Interviewer: The target is a nonstructural protein from Microviridae sp., possibly just one domain of it: MIFKIFSVYDQKAECYLPPFYLPNRNVAVRTFQDSVNNPSHAFNHHPGDYVLVELGEFDDNSASFDIYPALKSLGTAFEYITKEGQPHESQ

The starting design is a 73-residue minibinder: SERERKRRRFRRKLERILRELEREGLLSPRTAASILEFYGSRPDADAAEEQFRNLLLALGISRERVEALFRAN

Co-folded model of the target and the binder:
């Protein structure tokens, strides 16, 4: 099975949070967006500080990592804030 | 078998934690279902649990709260 590898860059701390696995980019974006739109969550409080990034893939059959030559930025938490709390659950 | 028991035990724990995060508004029902399917279908429950902990930490949940979520029943 292929796992997609993601992280969140903390621009204030200048480091990446521990990487995590999800099945695809869409799930990672939805997970990040859900977290960002929670008012008691750090990503909501400081949305300019956090960037979702995609690092590569992991194959659990061969234990092979396929890391991208350059990480792929999927945007800052600010880009995922739903203004006025509008629900966009169609994804 | 013991492997099957570990998988069932982990899946129940996974469902409980995700339901709690959903109630708190941290995850939408659709996102929680995707995460449940991904981690809940893993053959190695111990590895899946460790990877799920890393996901929670990356979502900005404190280490103390992650441990509390896993201890709660």
């Amino acid at each position: 099975m292929i796992f997609k590898i993601f992280s969140v860059y903390d621009q204030k701390a200048e480091c990446y949070l521990p990487p995590f696995y999800l099945p695809n980019r869409n799930v990672a974006v939805r997970t990040f967006q859900d977290s960002v739109n929670n008012p008691s969550h750090a990503f909501n409080h400081h949305p300019g500080d956090y960037v979702l990034v995609e690092l590569g893939e992991f194959d659990d059959n061969s234990a092979s990592f396929d890391i991208y030559p350059a990480l792929k930025s999927l945007g800052t938490a600010f880009e995922y804030i739903t203004k006025e709390g509008q629900p966009h659950e169609s994804q | 078998s013991e492997r099957e028991r570990k998988r069932r035990r982990f899946r129940r724990k996974l469902e409980r934690i995700l339901r709690e995060l959903e109630r708190e508004g941290l995850l939408s029902p659709r996102t929680a279902a995707s995460i449940l399917e991904f981690y809940g279908s893993r053959p190695d429950a111990d590895a899946a649990e460790e990877q799920f902990r890393n996901l929670l930490l990356a979502l900005g949940i404190s280490r103390e709260r992650v441990e509390a979520l896993f201890r709660a029943n």

What is the site like?

Designer: The target offers hydrophobic strand residues, including Phe3, Phe20, Tyr21 and Leu22, and a more polar helical stretch with Arg30, Thr31, Asp34 and Ser35, followed by loop residues Asn38 and His41. Every structure and every effect on binding here is computed, not measured.

Interviewer: Each trial edits the parent, the best design so far. First comes T31V+Y39F+R42A+R53F, in helices 2 and 3 and the loop between. What do the old residues touch, and does the variant outperform the parent?

Designer: The starting design has no reliable placement, so its contacts are unknown. The variant is predicted to underperform. It swaps polar groups for hydrophobic ones without settling on the target.

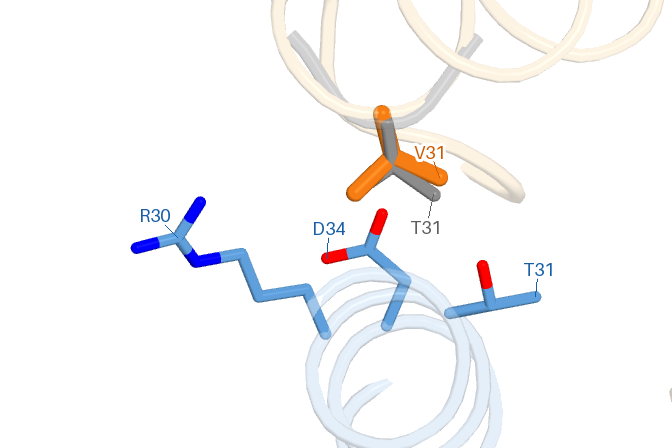
T31V beside target Arg30, Thr31 and Asp34, with the old side chain gray, the new one orange and target residues blue. Dashes in these pictures mark polar contacts in a single prediction; a bond that most other predictions lack is treated as absent in the text.

Interviewer: After L26N+I35Q+Y39F+G60I, in loops and helix 2, how well does it bind?

Designer: Less well than before, by prediction. Two aliphatic side chains become amides and a flexible glycine goes, but no dependable contacts explain the loss.

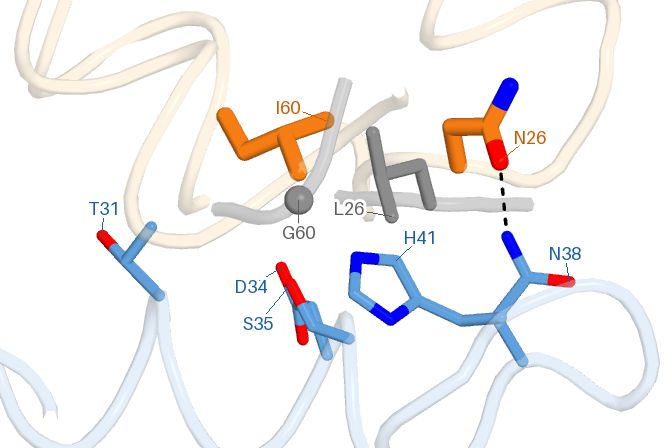
L26N and G60I with target Thr31, Asp34, Ser35, Asn38 and His41.

Interviewer: Does S28F+R30H+R42K+Q51Y, adding rings to a loop and helices 2 and 3, make it stick better?

Designer: No, predicted binding worsens, and its position stays uncertain.

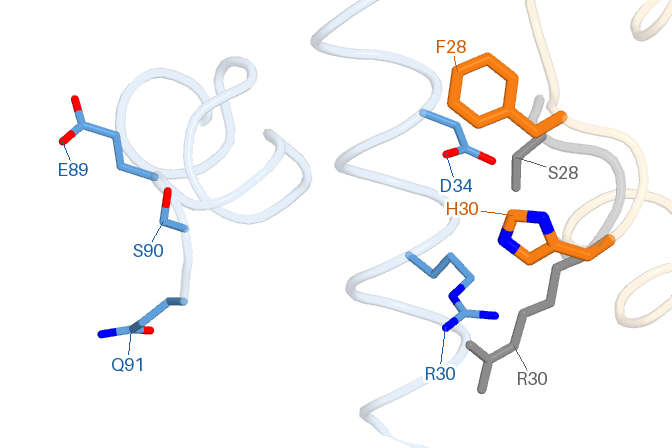
S28F and R30H with target Arg30, Asp34 and Glu89.

Interviewer: R16N+L26M+Q51M changes helix 1 and puts methionines in the following loop and helix 3. Does it beat the parent?

Designer: No, they are predicted to perform alike. Neither docks convincingly.

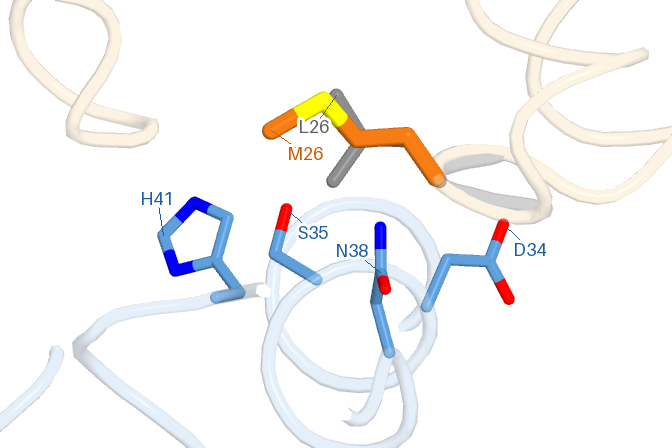
L26M with target Asp34, Ser35, Asn38 and His41.

Interviewer: How does it bind after L26E+R30P+R42L, which makes two loops and helix 2 less positive?

Designer: Probably about as well as before, with no definite binding mode predicted.

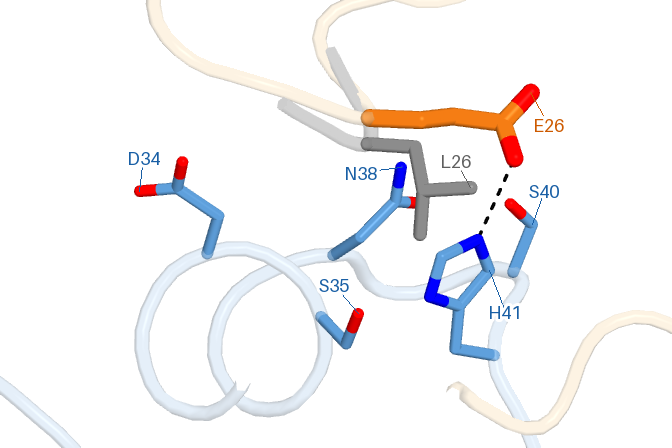
L26E with target Ser35, Asn38 and His41.

Interviewer: Does G25P+L26V+F38Y+L59K, in the first loop and helices 2 and 3, improve binding?

Designer: No, it is predicted to weaken it. Proline restricts the loop and lysine adds charge, but without a trustworthy complex the cause is unclear.

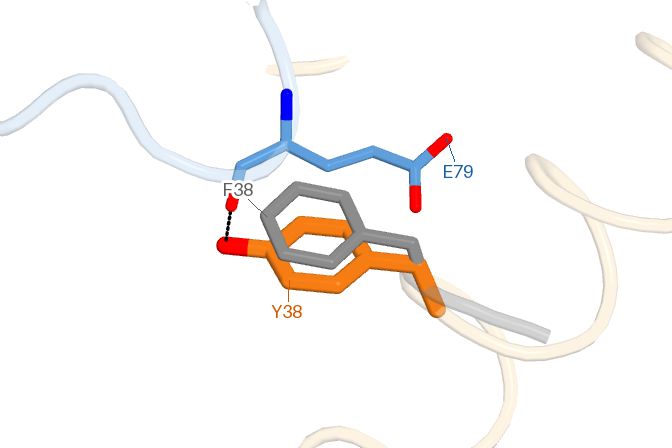
F38Y with target Glu79, the old binder laid onto the new pose.

Interviewer: E24S+R42Q+L55A shortens side chains in helix 1, a loop and helix 3. Does it outperform the parent?

Designer: No, it is expected to underperform, and it also lacks a settled placement.

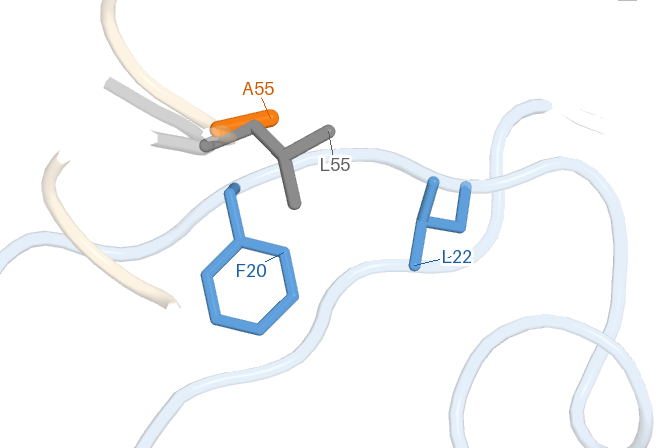
L55A with target Phe20 and Leu22.

Interviewer: And binding after R30W+Y39F+A58R, in helices 2 and 3?

Designer: Probably weaker, the model says. It offers no firm contacts to show why.

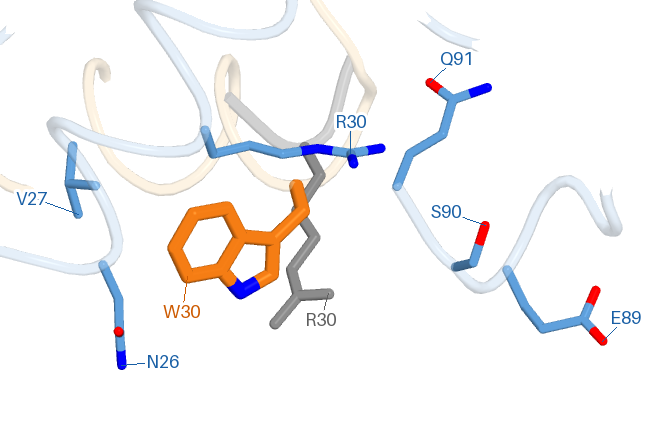
R30W with target Asn26, Val27, Arg30 and Glu89.

Interviewer: Does Q51M+N54S+A58G, all in helix 3, make it stick better?

Designer: Yes, predicted binding improves greatly, and a credible complex appears. Binder Met51 rests against target Phe3 and Tyr21. Binder Ser54 and Gly58 only graze the area around target Pro18 and Phe20. Perhaps smaller residues let the helix approach while methionine covers the aromatic rings. Q51M brought no gain with different companions, so it cannot take sole credit. This becomes the parent.

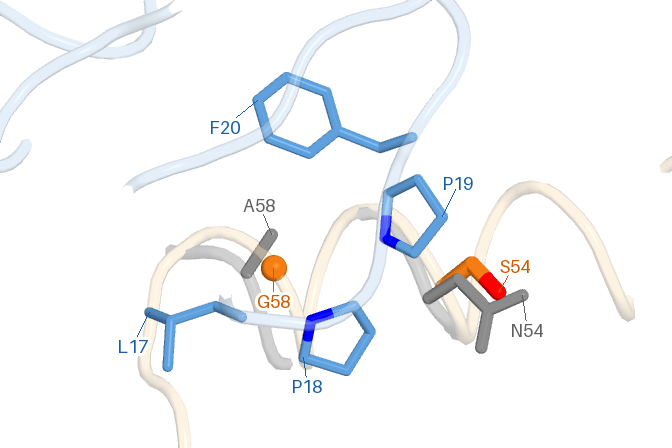
A58G and N54S with target Leu17, Pro18, Pro19 and Phe20.

Interviewer: Next is L27A+S28A+R42Q+M51G. In the binder's loops, Leu27 brushes target Thr31 and Asp34, Ser28 hydrogen-bonds to target Asp34, and Arg42 meets target Phe3 and Asp60. Met51 covers those rings. Does the variant outperform the parent?

Designer: No, it is predicted to underperform. Binder Ala28 keeps only the backbone bond, Gln42 loses the salt bridge to target Asp60, and Gly51 makes no lasting contact. Binder Leu26 also lets go of target Ser35. These losses probably outweigh new packing between binder Thr31 and target Asp34.

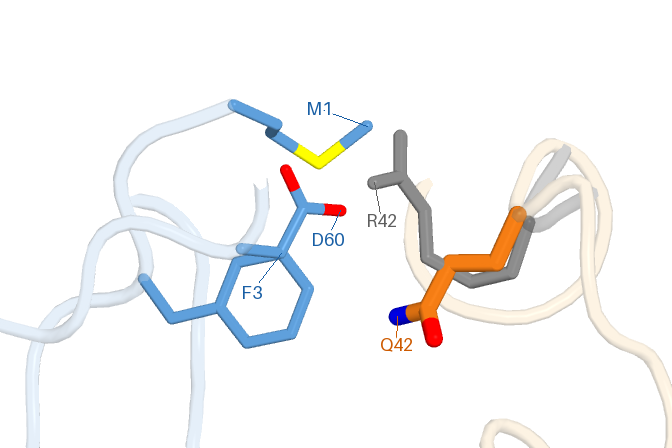
R42Q with target Met1, Phe3 and Asp60.

Interviewer: Take L14A+L26M+S34D+F52L. Binder Leu14 and Phe52, in helices 1 and 3, have no persistent target contacts. Leu26 lies against target Ser35, Asn38 and His41, and Ser34 in helix 2 hydrogen-bonds to target Arg30. How well does it bind afterward?

Designer: Better than before, by prediction, so all four edits carry forward. Binder Asp34 forms a salt bridge with target Arg30 and still contacts target Val27. Met26 retains a backbone-to-backbone bond with target Ser35, though binder residues 24 to 26 loosen their hold on target Asn38. Ala14 and Leu52 stay off the interface. The charge pairing is a plausible reason, but no variant isolates it.

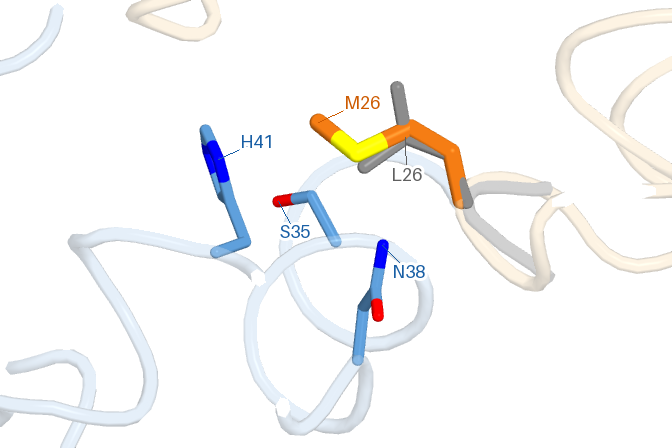
L26M with target Ser35, Asn38 and His41.

Interviewer: Now T31I+S54N+L55E. Binder Thr31 touches target Thr31 and hydrogen-bonds to target Asp34, Ser54 skims target Pro18 to Phe20, and Leu55 sits against target Phe20 and Leu22. Does it stick better?

Designer: No, predicted binding is far worse, and the docking becomes unreliable. Isoleucine lacks the hydroxyl, asparagine restores bulk, and glutamate brings charge to a hydrophobic patch. Any of these could contribute.

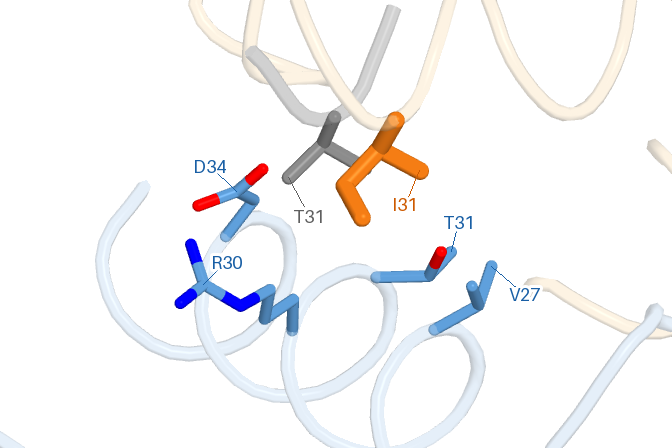
T31I with target Val27, Arg30, Thr31 and Asp34.

Interviewer: In E24A+G25S+M26A, binder Glu24 and Gly25 lightly touch target Asn38, while Met26 holds target Ser35 and His41. Does this beat the parent?

Designer: No, it is predicted to fall far short. Binder Ala24 and Ser25 remain marginal, while Ala26 loses both the packing and the backbone bond. Alanine can make that bond, so I infer that the loop shifts, perhaps for want of a larger side chain.

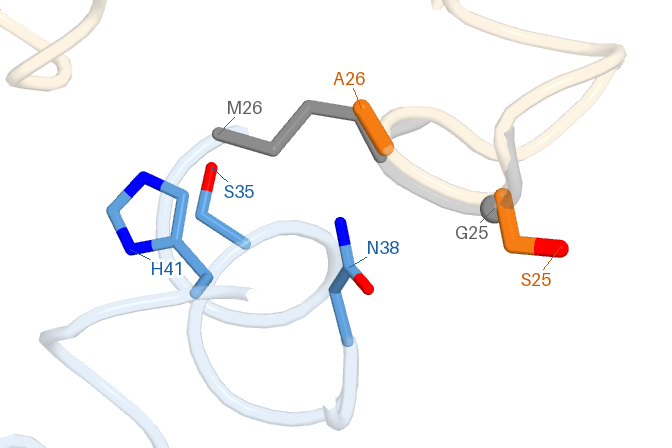
M26A and G25S with target Ser35, Asn38 and His41.

Interviewer: Consider L27Y+T31Q+D34W+L59S. Binder Leu27 and Thr31 face target Thr31 and Asp34, and binder Asp34 pairs with target Arg30. Leu59, in helix 3, contacts target Thr31 and bonds through its backbone to target His41. How does it bind now?

Designer: Far less well, the model predicts, with no dependable placement. Tryptophan cannot form the salt bridge, three larger residues may crowd the target helix, and serine offers less packing surface.

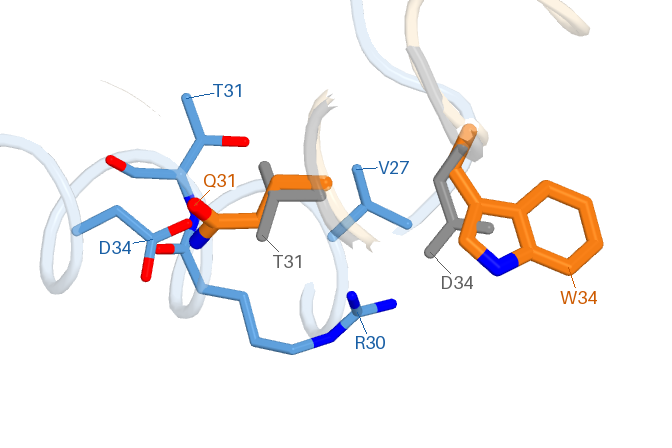
D34W and T31Q with target Val27, Arg30, Thr31 and Asp34, the variant laid onto the earlier design's pose.

Interviewer: R42M+S54I+L55I+L59V replaces the binder's partner for target Asp60, the serine near target Pro18, and the leucines against target Phe20 and Thr31. Does binding improve?

Designer: No, it is predicted to drop sharply, and the complex is no longer well defined. A charge pair disappears, and three beta-branched residues may fit helix 3 or its interface poorly. Hydrophobicity alone seems insufficient.

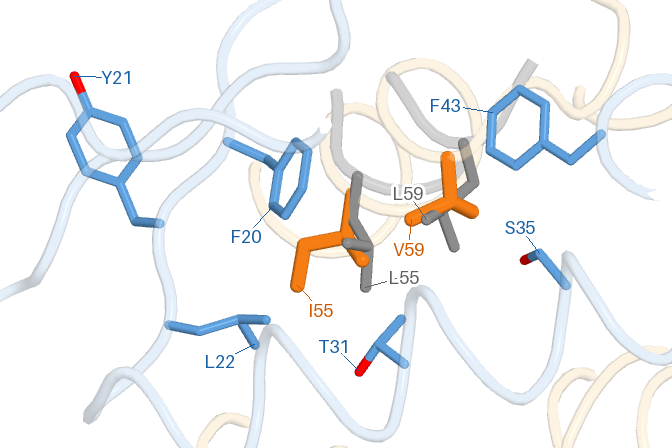
L59V and L55I with target Phe20, Leu22, Thr31 and Phe43.

Interviewer: Then G25N+M26W+S28T+I35V. Binder Gly25 grazes target Asn38, Met26 holds target Ser35 and His41, Ser28 bonds to target Asp34, and Ile35 in helix 2 just reaches target Leu22 and Thr31. Does it outperform the parent?

Designer: No, they are predicted to perform alike, so the parent stays. Binder Trp26 keeps the backbone bond and the His41 contact, Thr28 keeps its hydrogen bonds, and Val35 remains peripheral. Binder Glu24 and Asn25 gain backbone bonds to target Asn38 without a net benefit. Preserving the key interactions probably explains the tolerance.

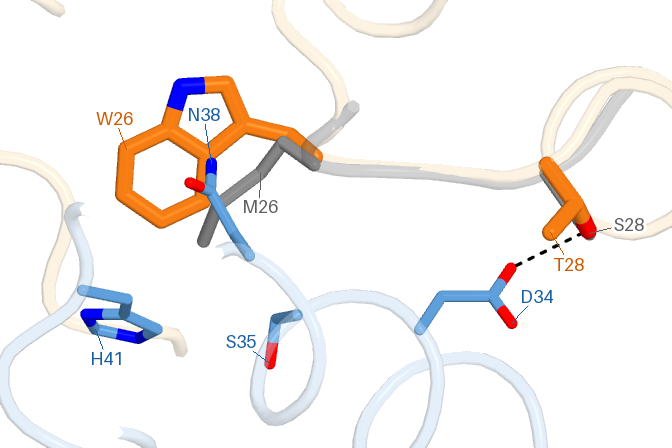
M26W and S28T with target Asp34, Ser35, Asn38 and His41.

Interviewer: Which design is best overall?

Designer: The one combining Q51M+N54S+A58G with L14A+L26M+S34D+F52L. It has a confident modelled interface and is predicted to bind far better than the start: SERERKRRRFRRKAERILRELEREGMLSPRTAADILEFYGSRPDADAAEEMLRSLLLGLGISRERVEALFRAN

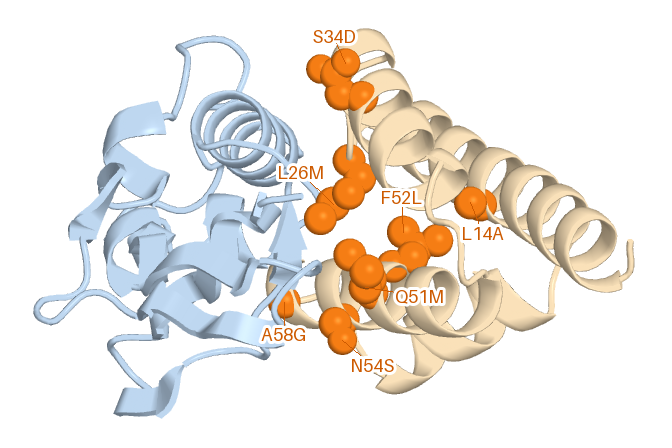
The final complex, with the target pale blue, the binder pale orange and side chains that differ from the start as orange spheres.

Interviewer: What does this target want from a binder?

Designer: The predictions favor hydrophobic cover for its strands and neighboring prolines: binder Phe38 and Met51 on target Phe3 and Tyr21, Leu55 on target Phe20 and Leu22, and Leu57 on target Pro18. They favor small residues at binder positions 54 and 58, leucine at 59, and a sizeable side chain at 26, whose backbone pairs with target Ser35.

On the polar side, they favor hydroxyls at binder positions 28 and 31 for target Asp34, an acid at 34 for target Arg30, and arginine at 42 for target Asp60. Binder Tyr39 also hydrogen-bonds to the backbone of target Tyr21.

They argue against stripping the side chains at binder positions 26 or 51, enlarging 54, putting charge at 55, or removing those polar partners. Since every trial combines edits, each single-position preference remains an inference.